User: The target is plastocyanin from Pseudomonadota: MTPVFSTLVRAASLVLGSTGLLFAFADAALADDSRTFTVVNGTSLPIRQIIVSPHDQSQWGPNLLRVPLLQPGQSHTVTVPPSFTDCNQDIKVAFEGIDAQPVWEYLNICNLRRIKLQYDAMSGVPLASYDE

The starting antibody Fv, with heavy (H:) and light (L:) chains each numbered sequentially, is: VH: QVQLQQSGAELARPGASVKLSCKASGYTFTDYFISWVKQRTGQGLEWIGENYPGTGDAYHNEKFRGKATLTADKSSSTAYVQLSSLTSEDSAVYFCARLDYYYPQTYWGQGTLVTVSA VL: DVLMTQTPLSLPVSLGDQASISCRSSQSLVDINGNTYLEWYLQKPGQSPKLLIYKVSNRASGVPDRFSGSGSGTDFTLKISRVEAEDLGVYYCFQYTFVPPTFGGGTKLEIK

Predicted structure:
């Protein structure tokens, strides 16, 4: 029997005051699904595919949606397998009705809980708001 | 070792509901989707939908919206499909499965036979 | 929905024969990145389906090398080079490039 350290999803202590303290404690209370996050379609267009790749590697995986279309304002659980060792990922979407495939870059999916994707088809600029 | 153990056969009357269970073991239940697949006797396979026990989210094939309700109980590591307003078209074997779209590791329950007869 | 059409519906063989099963999709199964998510399953009587081939041509763990998959776009083939008794059953193709994922109607491999 191996020694048991509860490998915690440590709430990353971004302690500015170096409480140095104990937010770096083993955080045995967190359920570990660090490769799972919620995507919110914050765009005005239905999304038909959501795929991820390690940052700047263009090694895109299969569609992560489990519905044909993610409508504006809808949310969807996204799960990326634990064998993806790179935490920094890019998200690409395909829309229904237009050919643009915008990319949101450099997202730490190991800590990401929720991301709202924003995209103005007229300006072509992808934006996001997110929680970690 | 990953195992999915399904509940026993069901005999029901038209108009009733049944709730089928799928108990998972050998992995972290909350980290994977559980899929449900219908197979009518002598016919092919249909994907009913799947749910993610970690969040409770469920995603359905439109053909089964309103017919099938997918849930999970994290404390017992058990996924459920409830079939409502049963008709003879619902007589089938129902499988739960952990289908991994990234990697070639799929795990299937043994199936549960549902028979709907007057 | 993507329709998956298998031929033949029934394939009688003698043991040791080569067998070939076709699966055609109603639209290309190539995703926005050029990947094709097409699988083959075998279901023996009274059993659950078992994965044989993933991503068109890759054998799943423990699958004998007499099984091979090929194809692209809308046209896919599973071949069995030397049929053994344990290979008998119903074969299904399955796509998950598009939602909902869909199965073919099945091909029954059976003894002449």
């Amino acid at each position: 029997m191996t020694p048991v350290f509860s490998t915690l999803v440590r709430a990353a202590s971004l302690v500015l005051g170096s409480t140095g303290l104990l937010f770096a404690f083993a955080d045995a209370a967190l359920a570990d699904d660090s490769r799972t996050f919620t995507v919110v379609n914050g765009t005005s267009l239905p999304i038909r595919q959501i795929i991820v790749s390690p940052h700047d590697q263009s090694q895109w995986g299969p569609n992560l949606l489990r519905v044909p279309l993610l409508q504006p304002g809808q949310s969807h659980t996204v799960t990326v397998p634990p064998s993806f060792t790179d935490c920094n990922q890019d998200i690409k979407v395909a829309f229904e009705g237009i050919d643009a495939q915008p990319v949101w870059e450099y997202l730490n999916i190991c800590n990401l809980r929720r991301i709202k994707l924003q995209y103005d088809a007229m300006s072509g600029v992808p934006l996001a708001s997110y929680d970690e | 070792q990953v195992q999915l153990q399904q509940s026993g056969a069901e005999l029901a009357r038209p108009g009733a509901s049944v709730k089928l269970s799928c108990k998972a073991s050998g992995y972290t239940f909350t980290d994977y989707f559980i899929s449900w697949v219908k197979q009518r006797t002598g016919q092919g396979l249909e994907w009913i939908g799947e749910n993610y026990p970690g969040t409770g989210d469920a995603y359905h094939n439109e053909k089964f919206r309103g017919k099938a309700t997918l849930t999970a109980d994290k404390s017992s590591s058990t996924a459920y499909v409830q079939l409502s307003s049963l008709t003879s078209e619902d007589s089938a074997v129902y499988f739960c499965a952990r289908l991994d779209y990234y990697y070639p590791q799929t795990y299937w329950g043994q199936g549960t036979l549902v028979t709907v007869s007057a | 929905d993507v329709l998956m059409t298998q031929t033949p519906l029934s394939l009688p063989v003698s043991l040791g024969d080569q067998a070939s099963i076709s699966c055609r999709s109603s639209q290309s199964l190539v995703d926005i990145n050029g990947n094709t998510y097409l699988e083959w399953y075998l279901q023996k009587p009274g059993q659950s389906p078992k994965l044989l081939i993933y991503k068109v041509s890759n054998r799943a763990s423990g699958v004998p090398d007499r099984f091979s998959g090929s194809g692209s776009g809308t046209d896919f083939t599973l071949k069995i080079s030397r049929v053994e008794a344990e290979d008998l059953g119903v074969y299904y193709c399955f796509q998950y490039t598009f939602v909902p994922p869909t199965f073919g109607g099945g091909t029954k491999l059976e003894i002449k």

Reply: Every structure and binding outcome here is a computed prediction, and none is measured.

User: Is the H:D57A variant a gain or a loss for binding, in your view?

Reply: A predicted loss. H:Asp57 in CDR-H2 hydrogen-bonds to Thr77 on a target strand. Alanine only grazes it, and the missing bond probably explains the decline. L:Ile32 also loses contact with target Gln101. The starting design remains the current lead.

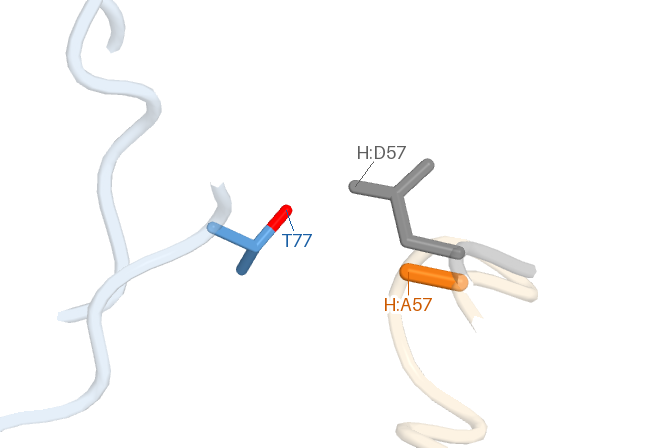
H:D57A beside target Thr77, with the old side chain gray, the new one orange and the target blue. Here and below, any dashes link polar atoms that lie close in one sampled model; the description keeps to bonds found in a majority of the models.

User: Does H:Y59I help or hurt?

Reply: It hurts badly in the prediction. H:Tyr59 in CDR-H2 lies against target Arg66, Val67 and His76 and hydrogen-bonds to the Thr77 backbone. Isoleucine has neither the ring nor the hydroxyl, which may be why no reliable binding pose emerges. Tyrosine stays.

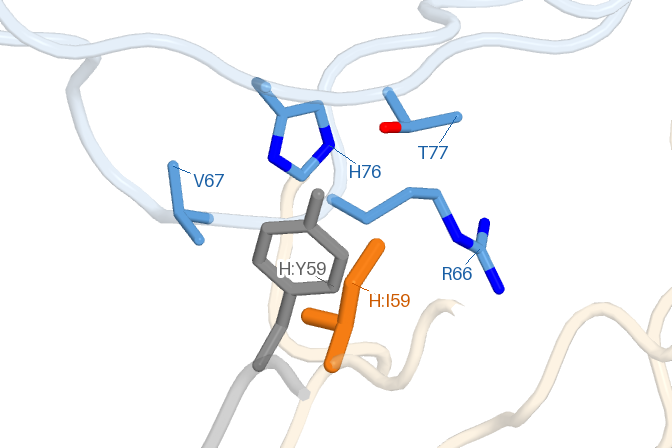
H:Y59I with target Arg66, Val67, His76 and Thr77.

User: Is binding lost or gained with H:Y52P?

Reply: Predicted binding declines. H:Tyr52 in CDR-H2 rests on target Thr36 and Thr79, hydrogen-bonding to the former, whereas proline makes no lasting contact. Neighboring H:Pro53 picks up Thr79, but H:Tyr103 loses its bond to target Ser83. The mutation is dropped.

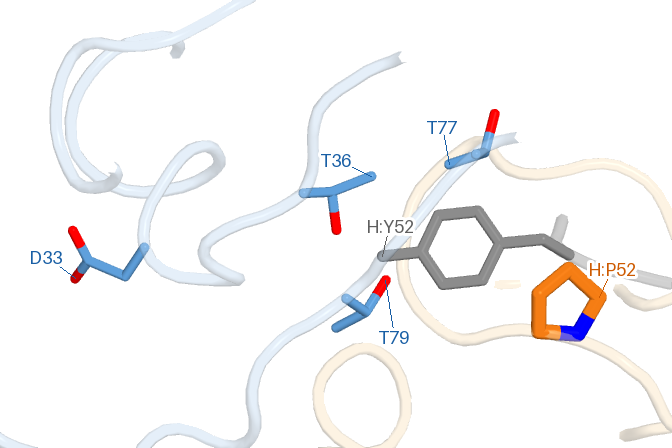
H:Y52P near target Thr36, Thr77 and Thr79.

User: Would you call H:Y102N a gain or a loss?

Reply: A large predicted loss, so the lead stands. H:Tyr102 in CDR-H3 sits against a hydrophobic target patch of Pro62, Leu64, Pro81 and Phe84. Small, polar asparagine is probably a poor cover for it, and the antibody can no longer be placed with confidence.

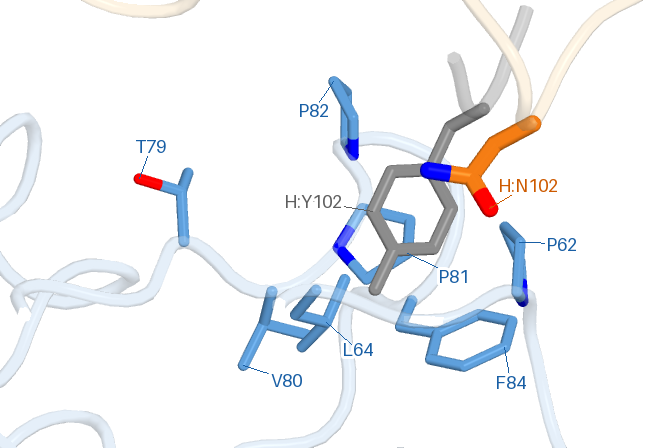
H:Y102N with target Pro62, Leu64, Pro81 and Phe84.

User: Does H:Y102I help or hurt?

Reply: It is expected to hurt severely, and is not kept. Again no dependable pose replaces the tyrosine's contacts. Since isoleucine is hydrophobic, this suggests that the patch needs a broad aromatic face as well as a nonpolar partner.

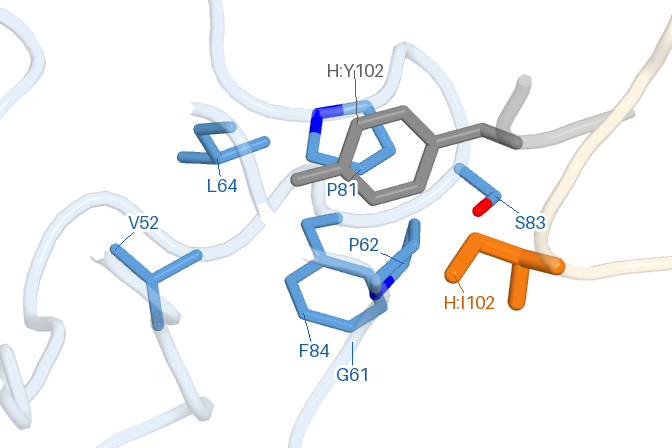
H:Y102I with target Val52, Pro62, Leu64, Pro81 and Phe84.

User: Is binding lost or gained with H:Y102W?

Reply: It's gained, as modelled. Tryptophan keeps the tyrosine's partners and also reaches target Val52 and Gly61, so in this setting the larger ring seems to cover the patch more fully. This variant becomes the current lead.

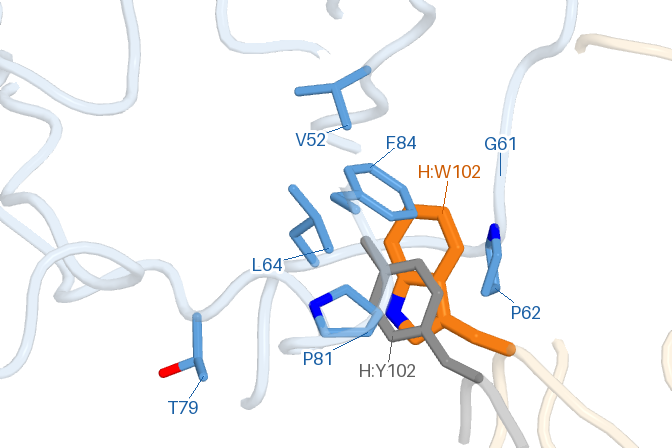
H:Y102W with target Val52, Gly61, Pro62, Leu64, Pro81 and Phe84.

User: Is the H:D31S variant a gain or a loss?

Reply: Seemingly neither; the prediction is a wash. H:Asp31 in CDR-H1 only brushes target Pro82, and serine only brushes target Asp32 and Thr79. Elsewhere, H:Tyr52 and H:Tyr59 regain hydrogen bonds to the target and H:Tyr101 meets target Pro62, without a net benefit. The lead is unchanged.

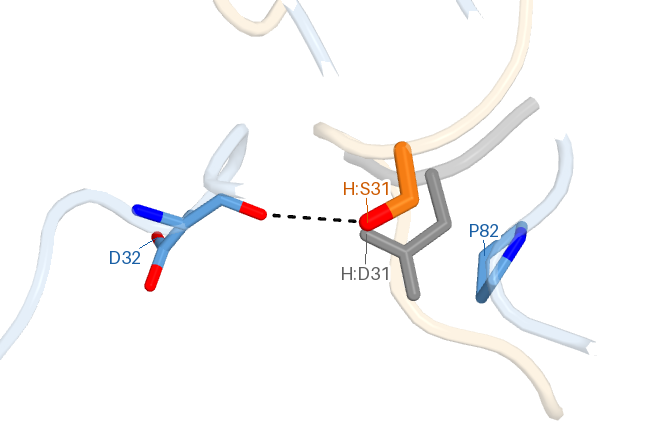
H:D31S near target Asp32 and Pro82.

User: Does H:Y59R help or hurt?

Reply: It hurts computed binding greatly. The tyrosine's packing against target Arg66, Val67 and His76 gives way to an uncertain pose. A positive charge beside Arg66 may contribute, but isoleucine also fares badly, so the missing ring is the likelier common cause. Tyrosine stays.

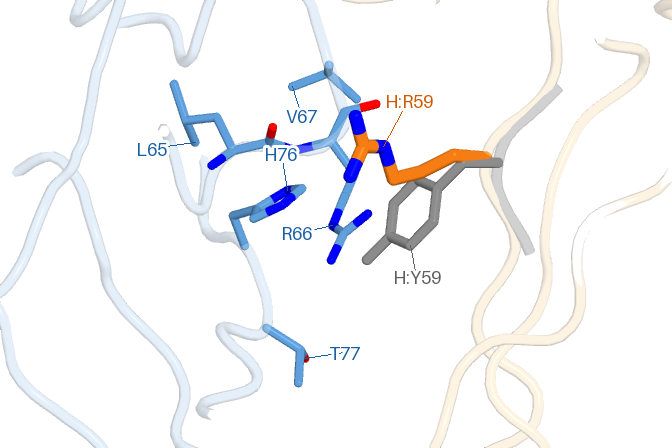
H:Y59R laid onto the earlier design's pose, near target Arg66, Val67 and His76.

User: Is binding lost or gained with L:N33E?

Reply: Predicted binding is gained. L:Asn33 in CDR-L1 touches target Trp60 and hydrogen-bonds to Lys92. Glutamate keeps Trp60, adds packing against target Ile51 and Lys92, and forms a salt bridge with that lysine. Its reach and charge plausibly both help. The mutation joins H:Y102W in the current lead.

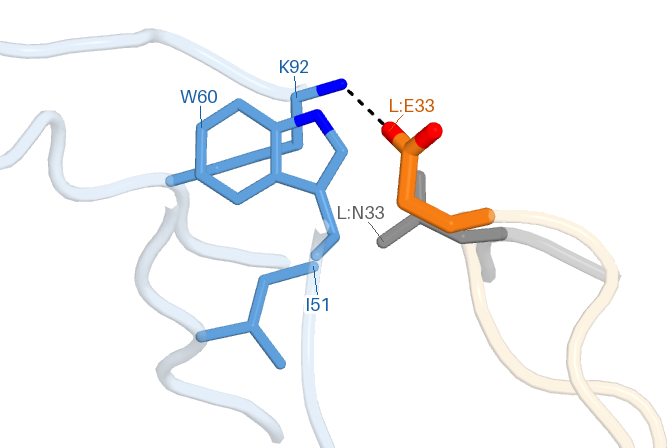
L:N33E with target Ile51, Trp60 and Lys92.

User: In your view, is L:D31E a gain or a loss?

Reply: Neither, by the prediction. L:Asp31 in CDR-L1 skims target Gln49 and Gly61, while glutamate skims Gln49 and Ile51. The charge is the same and the extra length finds no firm partner, so the lead keeps aspartate.

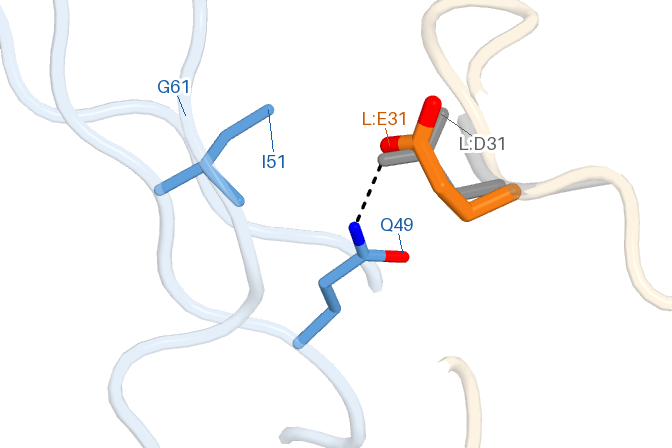
L:D31E near target Gln49, Ile51 and Gly61.

User: Does H:Y59P help or hurt?

Reply: It hurts modelled binding and is set aside. Proline still touches target Arg66 but gives up Val67 and His76, again suggesting that the tyrosine's breadth matters. The contacts don't explain why this loss is milder than those with isoleucine or arginine in earlier leads.

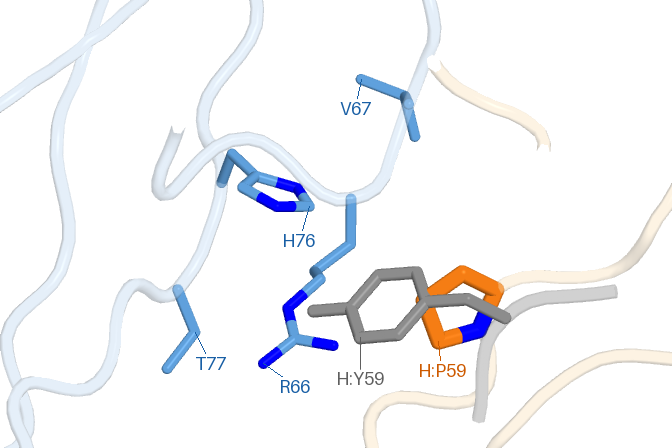
H:Y59P with target Arg66, Val67, His76 and Thr77.

User: Is binding lost or gained with H:F33D, H:G54R and L:Y96F together?

Reply: It's gained, according to the prediction. In CDR-H1, H:Asp33 trades the phenylalanine's contact with target Arg66 for a hydrogen bond to Thr79. In CDR-H2, where glycine has no steady partner, H:Arg54 reaches target Ser34 and Thr36 and bonds to the Ser34 backbone. In CDR-L3, L:Phe96 settles against target Pro62, which the tyrosine hardly reaches.

Elsewhere, framework H:Trp47 meets target Arg66, H:Tyr52 meets Val78, and H:Asp57 bonds to Thr77. No single mutation can be credited, and all three enter the current lead.

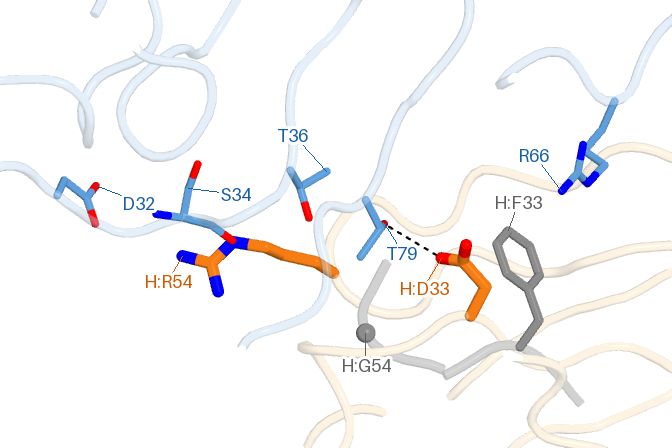
H:G54R and H:F33D with target Ser34, Thr36, Arg66 and Thr79.

User: Is the H:Y52W variant a gain or a loss?

Reply: A computed loss. Tryptophan keeps the tyrosine's contacts with target Thr77, Val78 and Thr79, adds Thr36 and hydrogen-bonds to Thr79. However, H:Trp47 loses its packing with target Arg66, as does H:Asp57 with Thr77. The bulkier ring may unsettle its neighbors, and the lead keeps tyrosine.

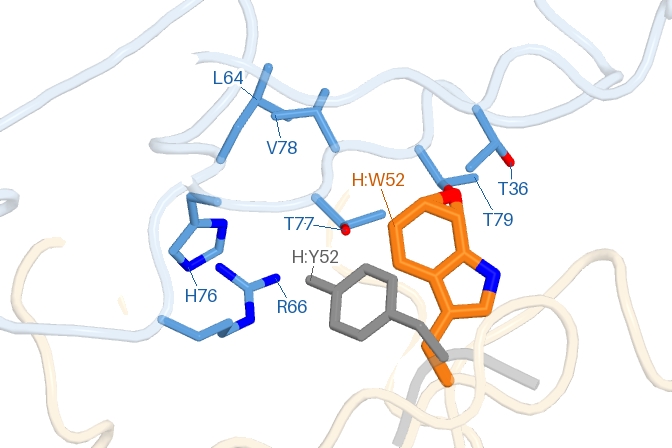
H:Y52W with target Thr36, Arg66, Thr77, Val78 and Thr79.

User: Does combining H:E50R, L:I32P and L:E33D help or hurt?

Reply: It is predicted to hurt heavily, leaving no trustworthy pose. In the lead, H:Glu50 forms a salt bridge with target Arg66, L:Glu33 forms one with Lys92, and L:Ile32 nestles among target Gln49, Ile51, Lys92, Ala94 and Gln101. Arginine could repel Arg66, proline could distort CDR-L1, and aspartate could fall short of Lys92, but these effects cannot be separated. None is kept.

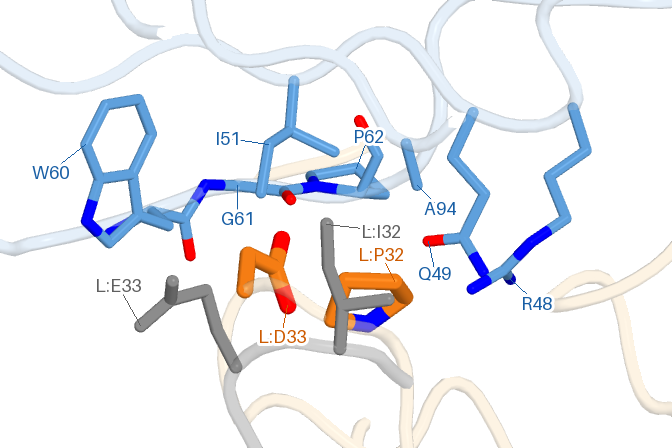
L:I32P and L:E33D laid onto the earlier design's pose, near target Gln49, Ile51, Trp60 and Ala94.

User: Is binding lost or gained with H:D57Y, H:D100S and H:W102F?

Reply: Expected binding declines sharply, with no convincing pose. The variant removes the H:Asp57 bond to target Thr77, replaces H:Asp100, which lightly touches target Pro81 and Ser83, and shrinks the ring on the hydrophobic patch. Which change matters most is unresolved, and the lead stands.

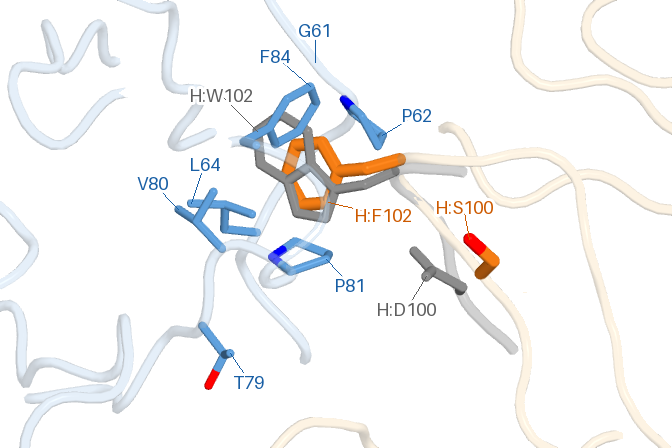
H:W102F and H:D100S with target Pro62, Leu64, Pro81 and Phe84.

User: Would you call H:W102Y a gain or a loss?

Reply: Seemingly neither; predicted binding is about the same. Tyrosine now covers target Val52, Pro62, Leu64, Pro81 and Phe84 just as tryptophan does, and adds Val80, while L:Glu33 loses target Ile51. Tryptophan's earlier advantage apparently depends on the surrounding residues. The lead keeps it.

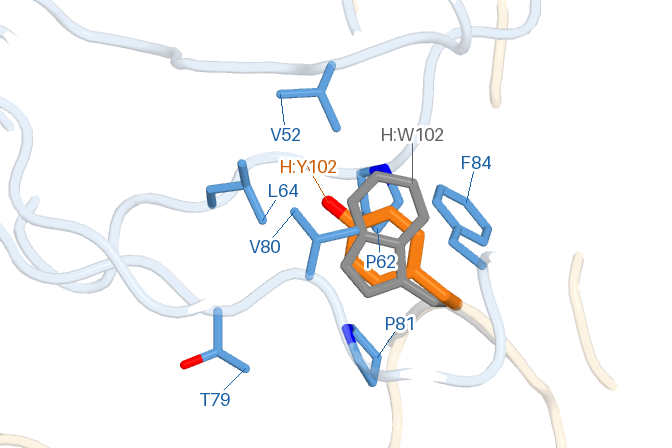
H:W102Y with target Val52, Pro62, Leu64, Val80, Pro81 and Phe84.

User: Which design comes out best overall?

Reply: The current lead, carrying H:F33D, H:G54R, H:Y102W, L:N33E and L:Y96F. It is predicted to bind far better than the start, with a confidently modelled interface.

Its sequence is: VH: QVQLQQSGAELARPGASVKLSCKASGYTFTDYDISWVKQRTGQGLEWIGENYPRTGDAYHNEKFRGKATLTADKSSSTAYVQLSSLTSEDSAVYFCARLDYWYPQTYWGQGTLVTVSA VL: DVLMTQTPLSLPVSLGDQASISCRSSQSLVDIEGNTYLEWYLQKPGQSPKLLIYKVSNRASGVPDRFSGSGSGTDFTLKISRVEAEDLGVYYCFQFTFVPPTFGGGTKLEIK

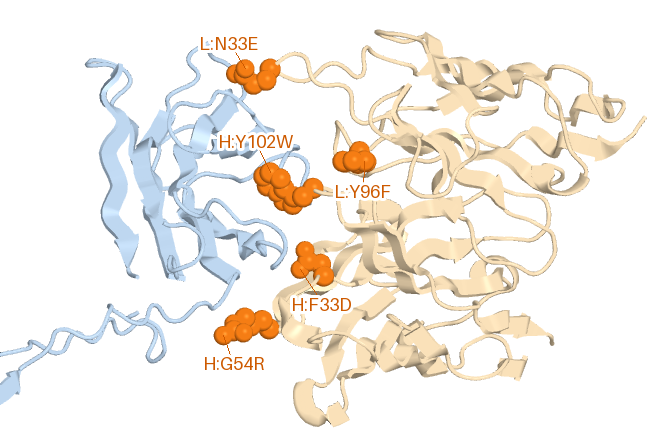
The whole final complex, with the target pale blue, the binder pale orange and side chains that differ from the start as orange spheres.

User: What does this target want from a binder?

Reply: The predictions favor tryptophan or tyrosine at H:102, covering target Val52, Pro62, Leu64, Pro81 and Phe84. Along the target strand from His76 to Thr79, they favor tyrosines at H:52 and H:59 and a hydrogen-bonding aspartate at H:57.

They also favor acids opposite the target's positive charges, with L:Glu33 at Lys92 and H:Glu50 at Arg66, and hydrophobic L:Ile32 near target Ile51, although neither H:Glu50 nor L:Ile32 is changed alone. H:Asp33, H:Arg54 and L:Phe96 are supported as a set, while the mutations at peripheral H:31 and L:31 make little difference.

The predictions argue against asparagine or isoleucine at H:102, removing the ring at H:59, alanine at H:57, and proline or tryptophan at H:52, where a larger ring touches more of the target yet gives weaker predicted binding.